Reading the interface of a minibinder for a Trypanosoma U5 snRNP protein

The target, a putative spliceosomal U5 snRNP-specific protein from Trypanosoma, or possibly one domain of it: MTELTRLHSAWDVDRHIVLEGEKLVLIRFSHYGEATEQEEDMAHTLSTRQIDEVLVALAPKVRKYCTIYVVSTLEVPEFNVMYELGHSREPFAVMFFYRNAHIRVDVGTGNNNKINFVVSEDELLSIADAAYRAGRSGKTIAYSEKKFTTAAVRR

The starting design, a 68-residue minibinder: KNYSPEVQAKLAELKGERQAIADKVQAKAKKVYKAGGSLDLEKERQKIIKLFEVLDKVEAKIEAVAAQ

In silico complex, binder last:
Amino acid sequence: MTELTRLHSAWDVDRHIVLEGEKLVLIRFSHYGEATEQEEDMAHTLSTRQIDEVLVALAPKVRKYCTIYVVSTLEVPEFNVMYELGHSREPFAVMFFYRNAHIRVDVGTGNNNKINFVVSEDELLSIADAAYRAGRSGKTIAYSEKKFTTAAVRR
Amino acid sequence: KNYSPEVQAKLAELKGERQAIADKVQAKAKKVYKAGGSLDLEKERQKIIKLFEVLDKVEAKIEAVAAQ
């Protein structure tokens, strides 16, 4: 059983993004769940646990081309302004990096910077594959065949 | 925690050193990933690893000063 690797400082995050020259780097940011002091939003806490369960299931399937990390936006706040993280409007953010570049993914929602809603394992596999292919091609934006409605994002 | 003026100054100095090293890491990373096959990528990657080792030492100093 694969457990998700947690990163604990901005420099540890940068180290893993900068030094991974072969694989896509997937990072899930959140301040809900066991890594946070405050669980005032149970829906967001449940959503964070749900995406983490998806990531645990995904990890062995993508291990040859993707490495997965989780980060607390309270413990590591340095990326919050840059990526609009750590606020109460979303339960988590899943982001992709390849060779030190942020890879945006167009999933049809209008927010290409992050996935901040629960998706299935198969959906996330498709999104990660698109991000990896884009990064391998020297691009910083990928277009996912899987598209989501505005209603799904708002949940 | 409120720090003395001496501790605050030392923390600011160490944080400045940390930022300078982080800037070098980013500059070198840009060269490594832009260059493709024109550089010895593993040799240049090792240089970046050494910069992160220096960063680790500066972080340890910051933690030690902050614990005073």

The site centers on a target helix bearing Trp11, Asp14, Arg15, Val18 and Leu19, with Asn100 in a nearby loop. At the start, the binder's first helix sets Arg18 and Ala22 against Trp11 and reaches Asn100 with Gln26 and Tyr33. Its second helix supplies mostly hydrophobic side chains, along with a salt bridge from Asp56 to the target's Arg15. All structures and binding effects here are computed estimates, untested by experiment.

What does Phe52Leu, in the binder's second helix, do to the starting design? The variant is predicted to bind far more weakly. Phe52 lies across the target's Asp14, Arg15, Val18 and Leu19, and with leucine the complex can no longer be modeled reliably. The starting arrangement may depend on the ring's broad surface, so phenylalanine stays.

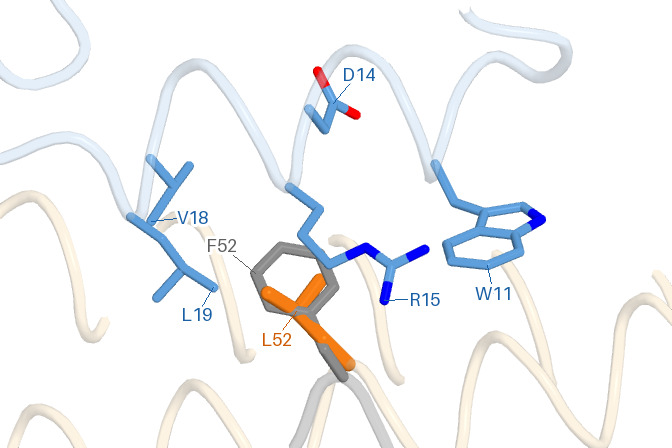
Phe52Leu beside the target's Trp11, Asp14, Arg15, Val18 and Leu19, with the old side chain gray, the new one orange and target residues blue. Dashes in these pictures mark polar contacts in a single prediction; the text goes by what most predictions agree on, which may be fewer bonds.

What happens when Gln26His in the first helix is combined with Arg45Glu in the second? Computed binding goes up sharply, and the binder shifts on the target. Gln26 hydrogen-bonded to the target's Asn100, whereas His26 hydrogen-bonds to Asp14 and the Glu78 backbone while resting against both residues and Phe79. Arg45 bonded to the backbone of the target's Leu19, but Glu45 only grazes Val18 and Asn100.

In the new position, the binder's Val25 and Ala29 meet Asp14, its Lys30 meets Met82, and its Tyr33 gives up a bond to the Val18 backbone. Histidine's compact polar ring looks well suited to its new neighbors, although the two mutations' contributions cannot be separated. Both are carried forward, making this the best design so far.

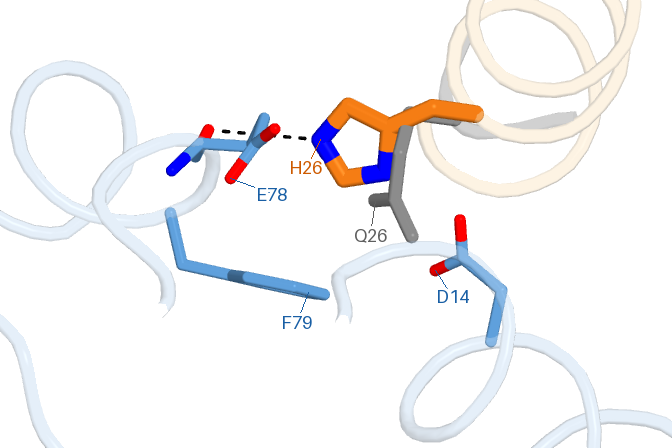
Gln26His near the target's Asp14, Glu78 and Phe79, with the old binder laid onto the new pose.

How does Glu45Phe compare with that design? Predicted binding is essentially unchanged. The phenyl ring settles against the target's Asn100, which glutamate only brushed. Since an acid and an aromatic ring serve about equally, this position probably contributes little in the shifted arrangement. Glu45 is retained.

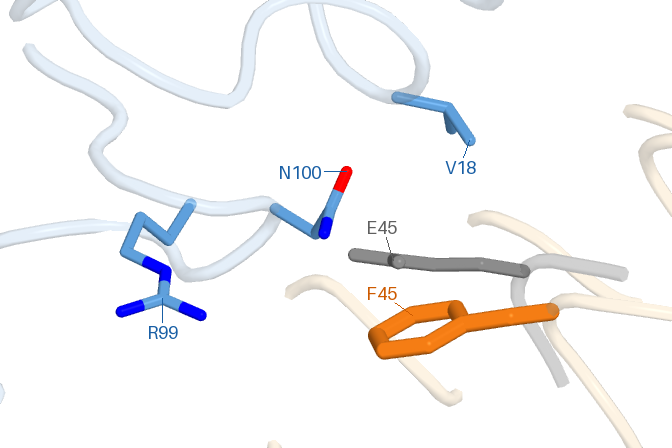
Glu45Phe with the target's Val18, Arg99 and Asn100.

What follows from pairing Val32Ala in the first helix with Phe52Met in the second? The variant is inferior by the score. Ala32 still touches the target's Asn100, and Met52 keeps Asp14, Arg15 and Val18 but loses Leu19. The binder's Arg18 also leaves Trp11 and its Val25 leaves Asp14, while its Tyr33 adds packing against Asn100. Either substitution could loosen the fit, and neither is kept.

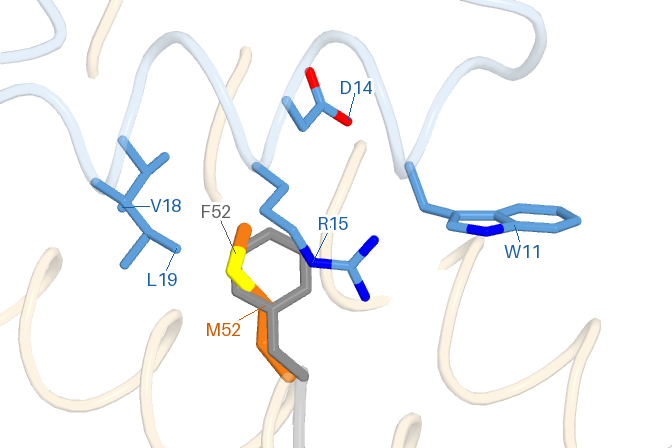
Phe52Met among the target's Trp11, Asp14, Arg15, Val18 and Leu19.

What is the effect of His26Leu, in the binder's first helix? Predicted binding is greatly reduced, and no dependable binding position emerges. Leucine offers hydrophobic bulk but cannot make histidine's hydrogen bonds to the target's Asp14 and Glu78 backbone. Leaving those polar groups without a partner is a likely cost, and His26 stays.

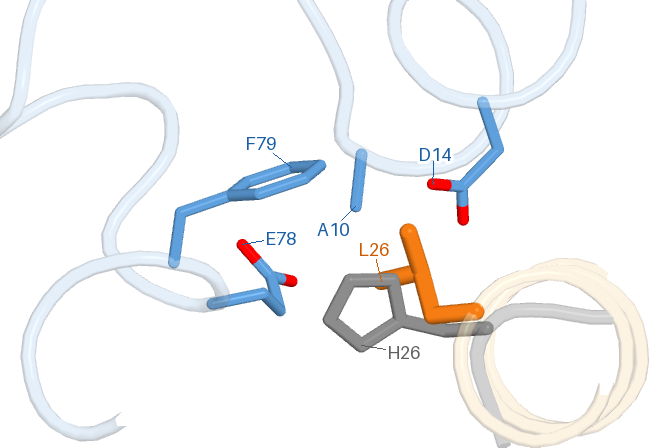
His26Leu near the target's Ala10, Asp14, Glu78 and Phe79, with the variant laid onto the earlier design's pose.

And how does His26Trp fare? It too is predicted to bind much more weakly, with its placement on the target uncertain. Tryptophan has a ring and a hydrogen-bond donor, but it is much larger than histidine and has only one ring nitrogen. Together with leucine, it suggests that the space by the target's Asp14, Glu78 and Phe79 calls for both modest size and well-placed polar atoms. Histidine is kept.

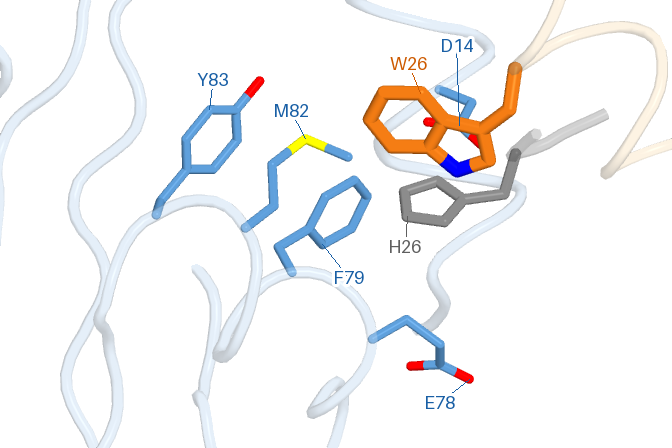
His26Trp with the target's Asp14, Glu78, Phe79, Met82 and Tyr83.

What does Leu55Gln do in the second helix? Computed binding goes down. Glutamine still lies against the target's Trp11, as leucine did, but the surrounding contacts rearrange. The binder's Val25 and Phe52 gain Trp11, while its Arg18 loses Trp11, Val25 loses Asp14 and Ile49 loses Leu19. A polar amide is probably a poorer cover for the indole ring than a hydrocarbon side chain, and Leu55 remains.

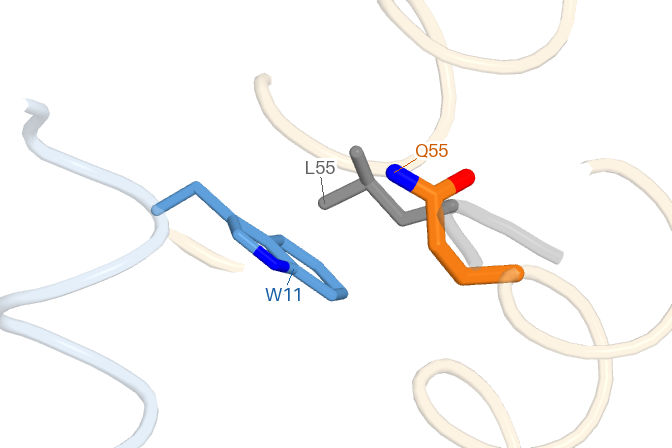
Leu55Gln next to the target's Trp11.

What comes of Tyr33Phe, which removes a hydroxyl from the first helix? The variant is far inferior by the score. In the best design so far, Tyr33 hydrogen-bonds to the target's Asp14, packs against Ile17 and Phe97, and makes backbone-to-backbone hydrogen bonds with Asn100 and His102. Phe33 keeps Ile17 and the His102 bond and picks up Val18, but loses Asp14, Phe97 and the Asn100 bond. The hydroxyl appears to anchor the ring, helping to hold the neighboring backbone against the target's loop. Tyrosine stays.

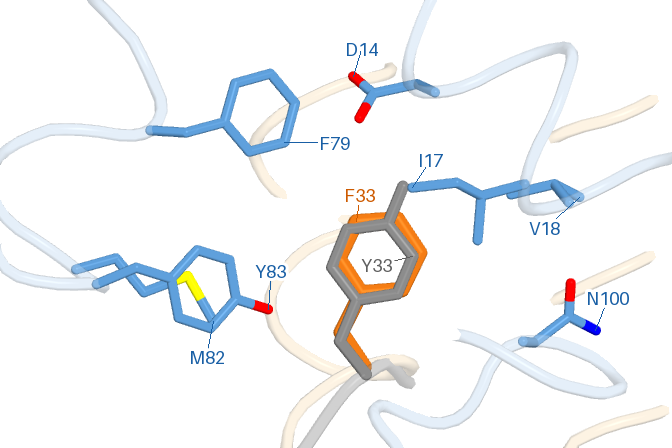
Tyr33Phe among the target's Asp14, Ile17, Val18, Phe79, Met82, Tyr83 and Asn100.

How do Phe52Trp and Leu55Asn, a turn apart in the second helix, work together? Predicted binding drops steeply, and the model gives no trustworthy complex. Tryptophan may crowd the surface around the target's Arg15 that Phe52 covered, while asparagine puts a short polar group where Leu55 met Trp11. Either could be responsible, and both are set aside.

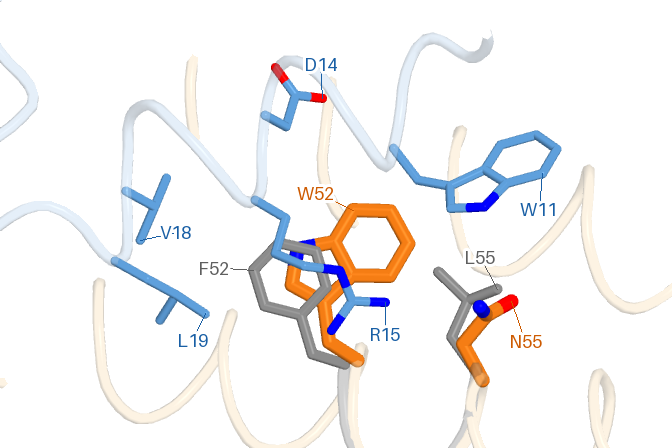
Phe52Trp and Leu55Asn by the target's Trp11, Asp14, Arg15, Val18 and Leu19, with the variant laid onto the earlier design's pose.

What about Lys34Trp, toward the end of the first helix? This variant is predicted to bind more weakly. Lys34 rests on the target's Met82, and tryptophan keeps that contact while adding Tyr83. The binder's Tyr33 also gains packing against Asn100. These contacts do not explain the decline, but they show that touching more of the target is no guarantee of a better prediction. Lys34 is retained.

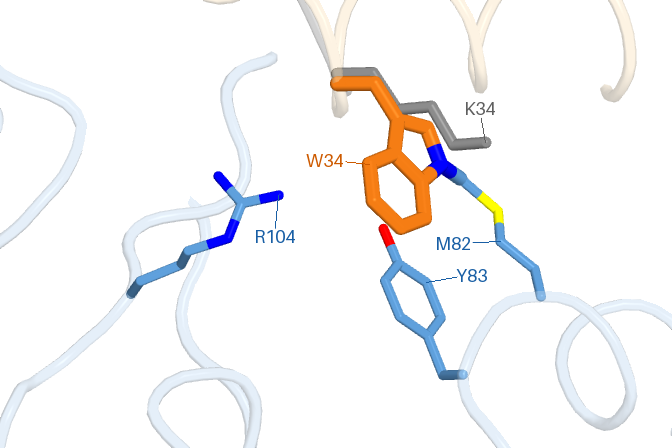
Lys34Trp with the target's Met82, Tyr83 and Arg104.

How does the design respond to Arg18Tyr, earlier in the same helix? Computed binding falls a long way. The binder's Arg18 lies against the target's Trp11, and with tyrosine no convincing docked arrangement is found. Arginine is long and flexible, and its positive charge can interact favorably with an indole ring, features that a stiff, neutral tyrosine may be unable to replace. Arg18 stays.

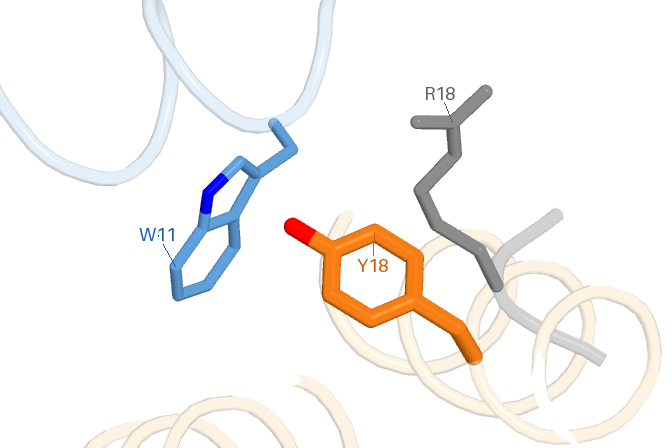
Arg18Tyr beside the target's Trp11.

What does Val32Leu change in the first helix? Predicted binding is improved. Both side chains pack against the target's Asn100, so the partner is the same. Leucine reaches farther and is more at home in a helix than beta-branched valine, so a snugger fit or a steadier helix could account for the gain. With Leu32 added to His26 and Glu45, this becomes the best design so far.

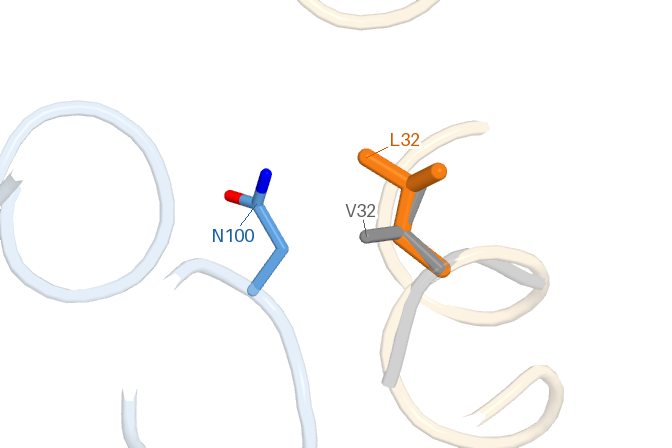
Val32Leu against the target's Asn100.

Where does Leu55Phe leave that design? Computed binding stays about level. Phenylalanine takes over leucine's contact with the target's Trp11. The binder's Val25 and Phe52 gain Trp11, but its Arg18 loses Trp11, Ile49 loses Leu19 and Phe52 loses Asp14. Set beside glutamine, this suggests that hydrophobic character matters more than exact shape at position 55. Leucine is kept.

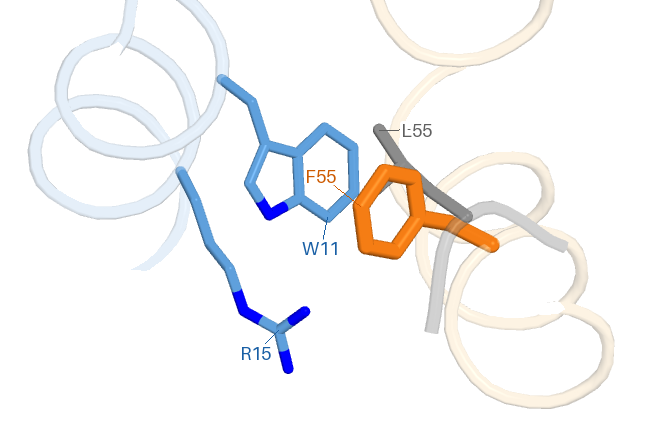
Leu55Phe with the target's Trp11 and Arg15.

What does Phe52Leu do in a binder that now carries His26, Leu32 and Glu45? Here it is predicted to bind more tightly. Phe52 was touching the target's Asp14, Arg15 and Leu19, whereas Leu52 touches only Arg15, so the contacts alone do not explain the gain.

The same mutation was strongly unfavorable in the starting design. One reading is that the shifted binder, now held by His26 and Tyr33, no longer needs the broad ring and accommodates leucine more comfortably. That need not extend to every smaller side chain, since methionine fared poorly when paired with Val32Ala. Leu52 joins the best design so far.

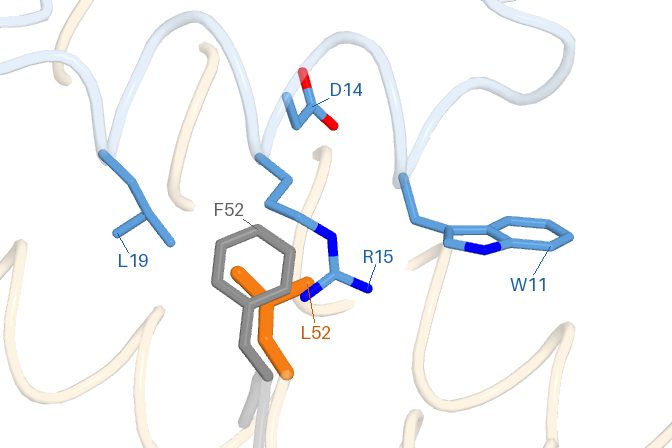
Phe52Leu near the target's Trp11, Asp14, Arg15 and Leu19.

What results from Ala22Gly together with Lys34Glu, both in the first helix? Predicted binding is about the same. Gly22 hardly reaches the target's Trp11, on which alanine rested. Glu34 trades Met82 for hydrogen bonds and packing with the target's Tyr83 and His102. The binder's Gln19 and Val25 gain Trp11, and its His26 gains Ala10 but loses the bond to the Glu78 backbone. Gains and losses may offset each other, and neither mutation is adopted.

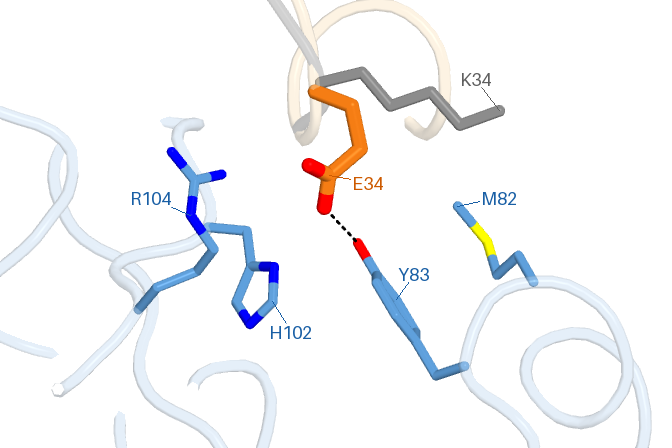
Lys34Glu, made alongside Ala22Gly, with the target's Met82, Tyr83, His102 and Arg104.

What does Lys34Glu do by itself? Again, computed binding scarcely moves. Glutamate leaves the target's Met82 to pack against Tyr83 and hydrogen-bond to it, an apparently even exchange. Thus there is no sign that Ala22Gly was masking a benefit from glutamate. Position 34 seems to accept a flexible side chain of either charge more readily than bulky tryptophan, and lysine stays.

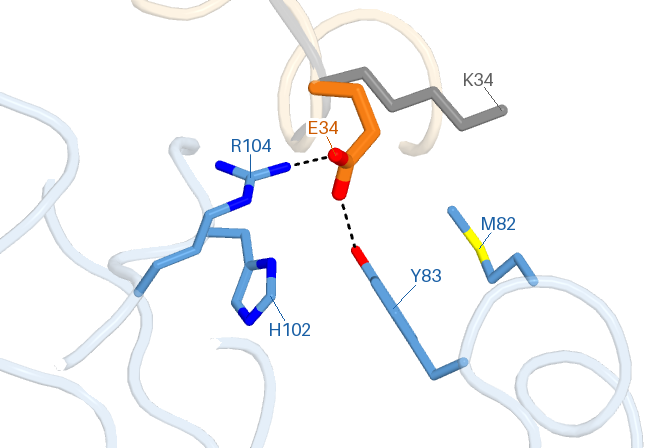
Lys34Glu alone, near the target's Met82, Tyr83, His102 and Arg104.

The best design overall carries Gln26His, Val32Leu, Arg45Glu and Phe52Leu. It is predicted to bind far more tightly than the starting design, and its interface is modeled with confidence.

Its sequence: KNYSPEVQAKLAELKGERQAIADKVHAKAKKLYKAGGSLDLEKEEQKIIKLLEVLDKVEAKIEAVAAQ

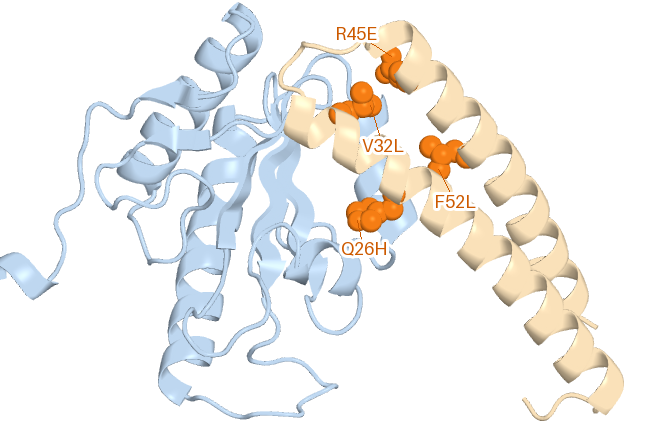
The whole final complex, with the target pale blue, the binder pale orange and side chains that differ from the start shown as orange spheres.

For this target, the predictions favor a binder that meets Asp14 with precisely placed hydrogen bonds. Histidine at binder position 26 links Asp14 to the Glu78 backbone, and tyrosine at 33 bonds to Asp14 while its backbone pairs with the target's Asn100 and His102. Around the target's Trp11, they favor arginine at binder position 18 and a hydrophobic residue, leucine or phenylalanine, at 55. Leucine is preferred to valine at 32, against the target's Asn100. It is also preferred to phenylalanine at 52, against the target's Arg15, but only in the later design with its shifted position. The binder's Ile48, Ile49 and Asp56 complete the modeled interface at Val18, Leu19 and Arg15, though they were never varied.

Binder position 45 accepts glutamate or phenylalanine, and position 34 accepts lysine or glutamate. The predictions argue against leucine or tryptophan at 26, loss of the hydroxyl at 33, tyrosine at 18, glutamine at 55 and tryptophan at 34. They also favor reconsidering a discarded mutation once the binder has moved, because the side chain a position needs can depend on the rest of the interface.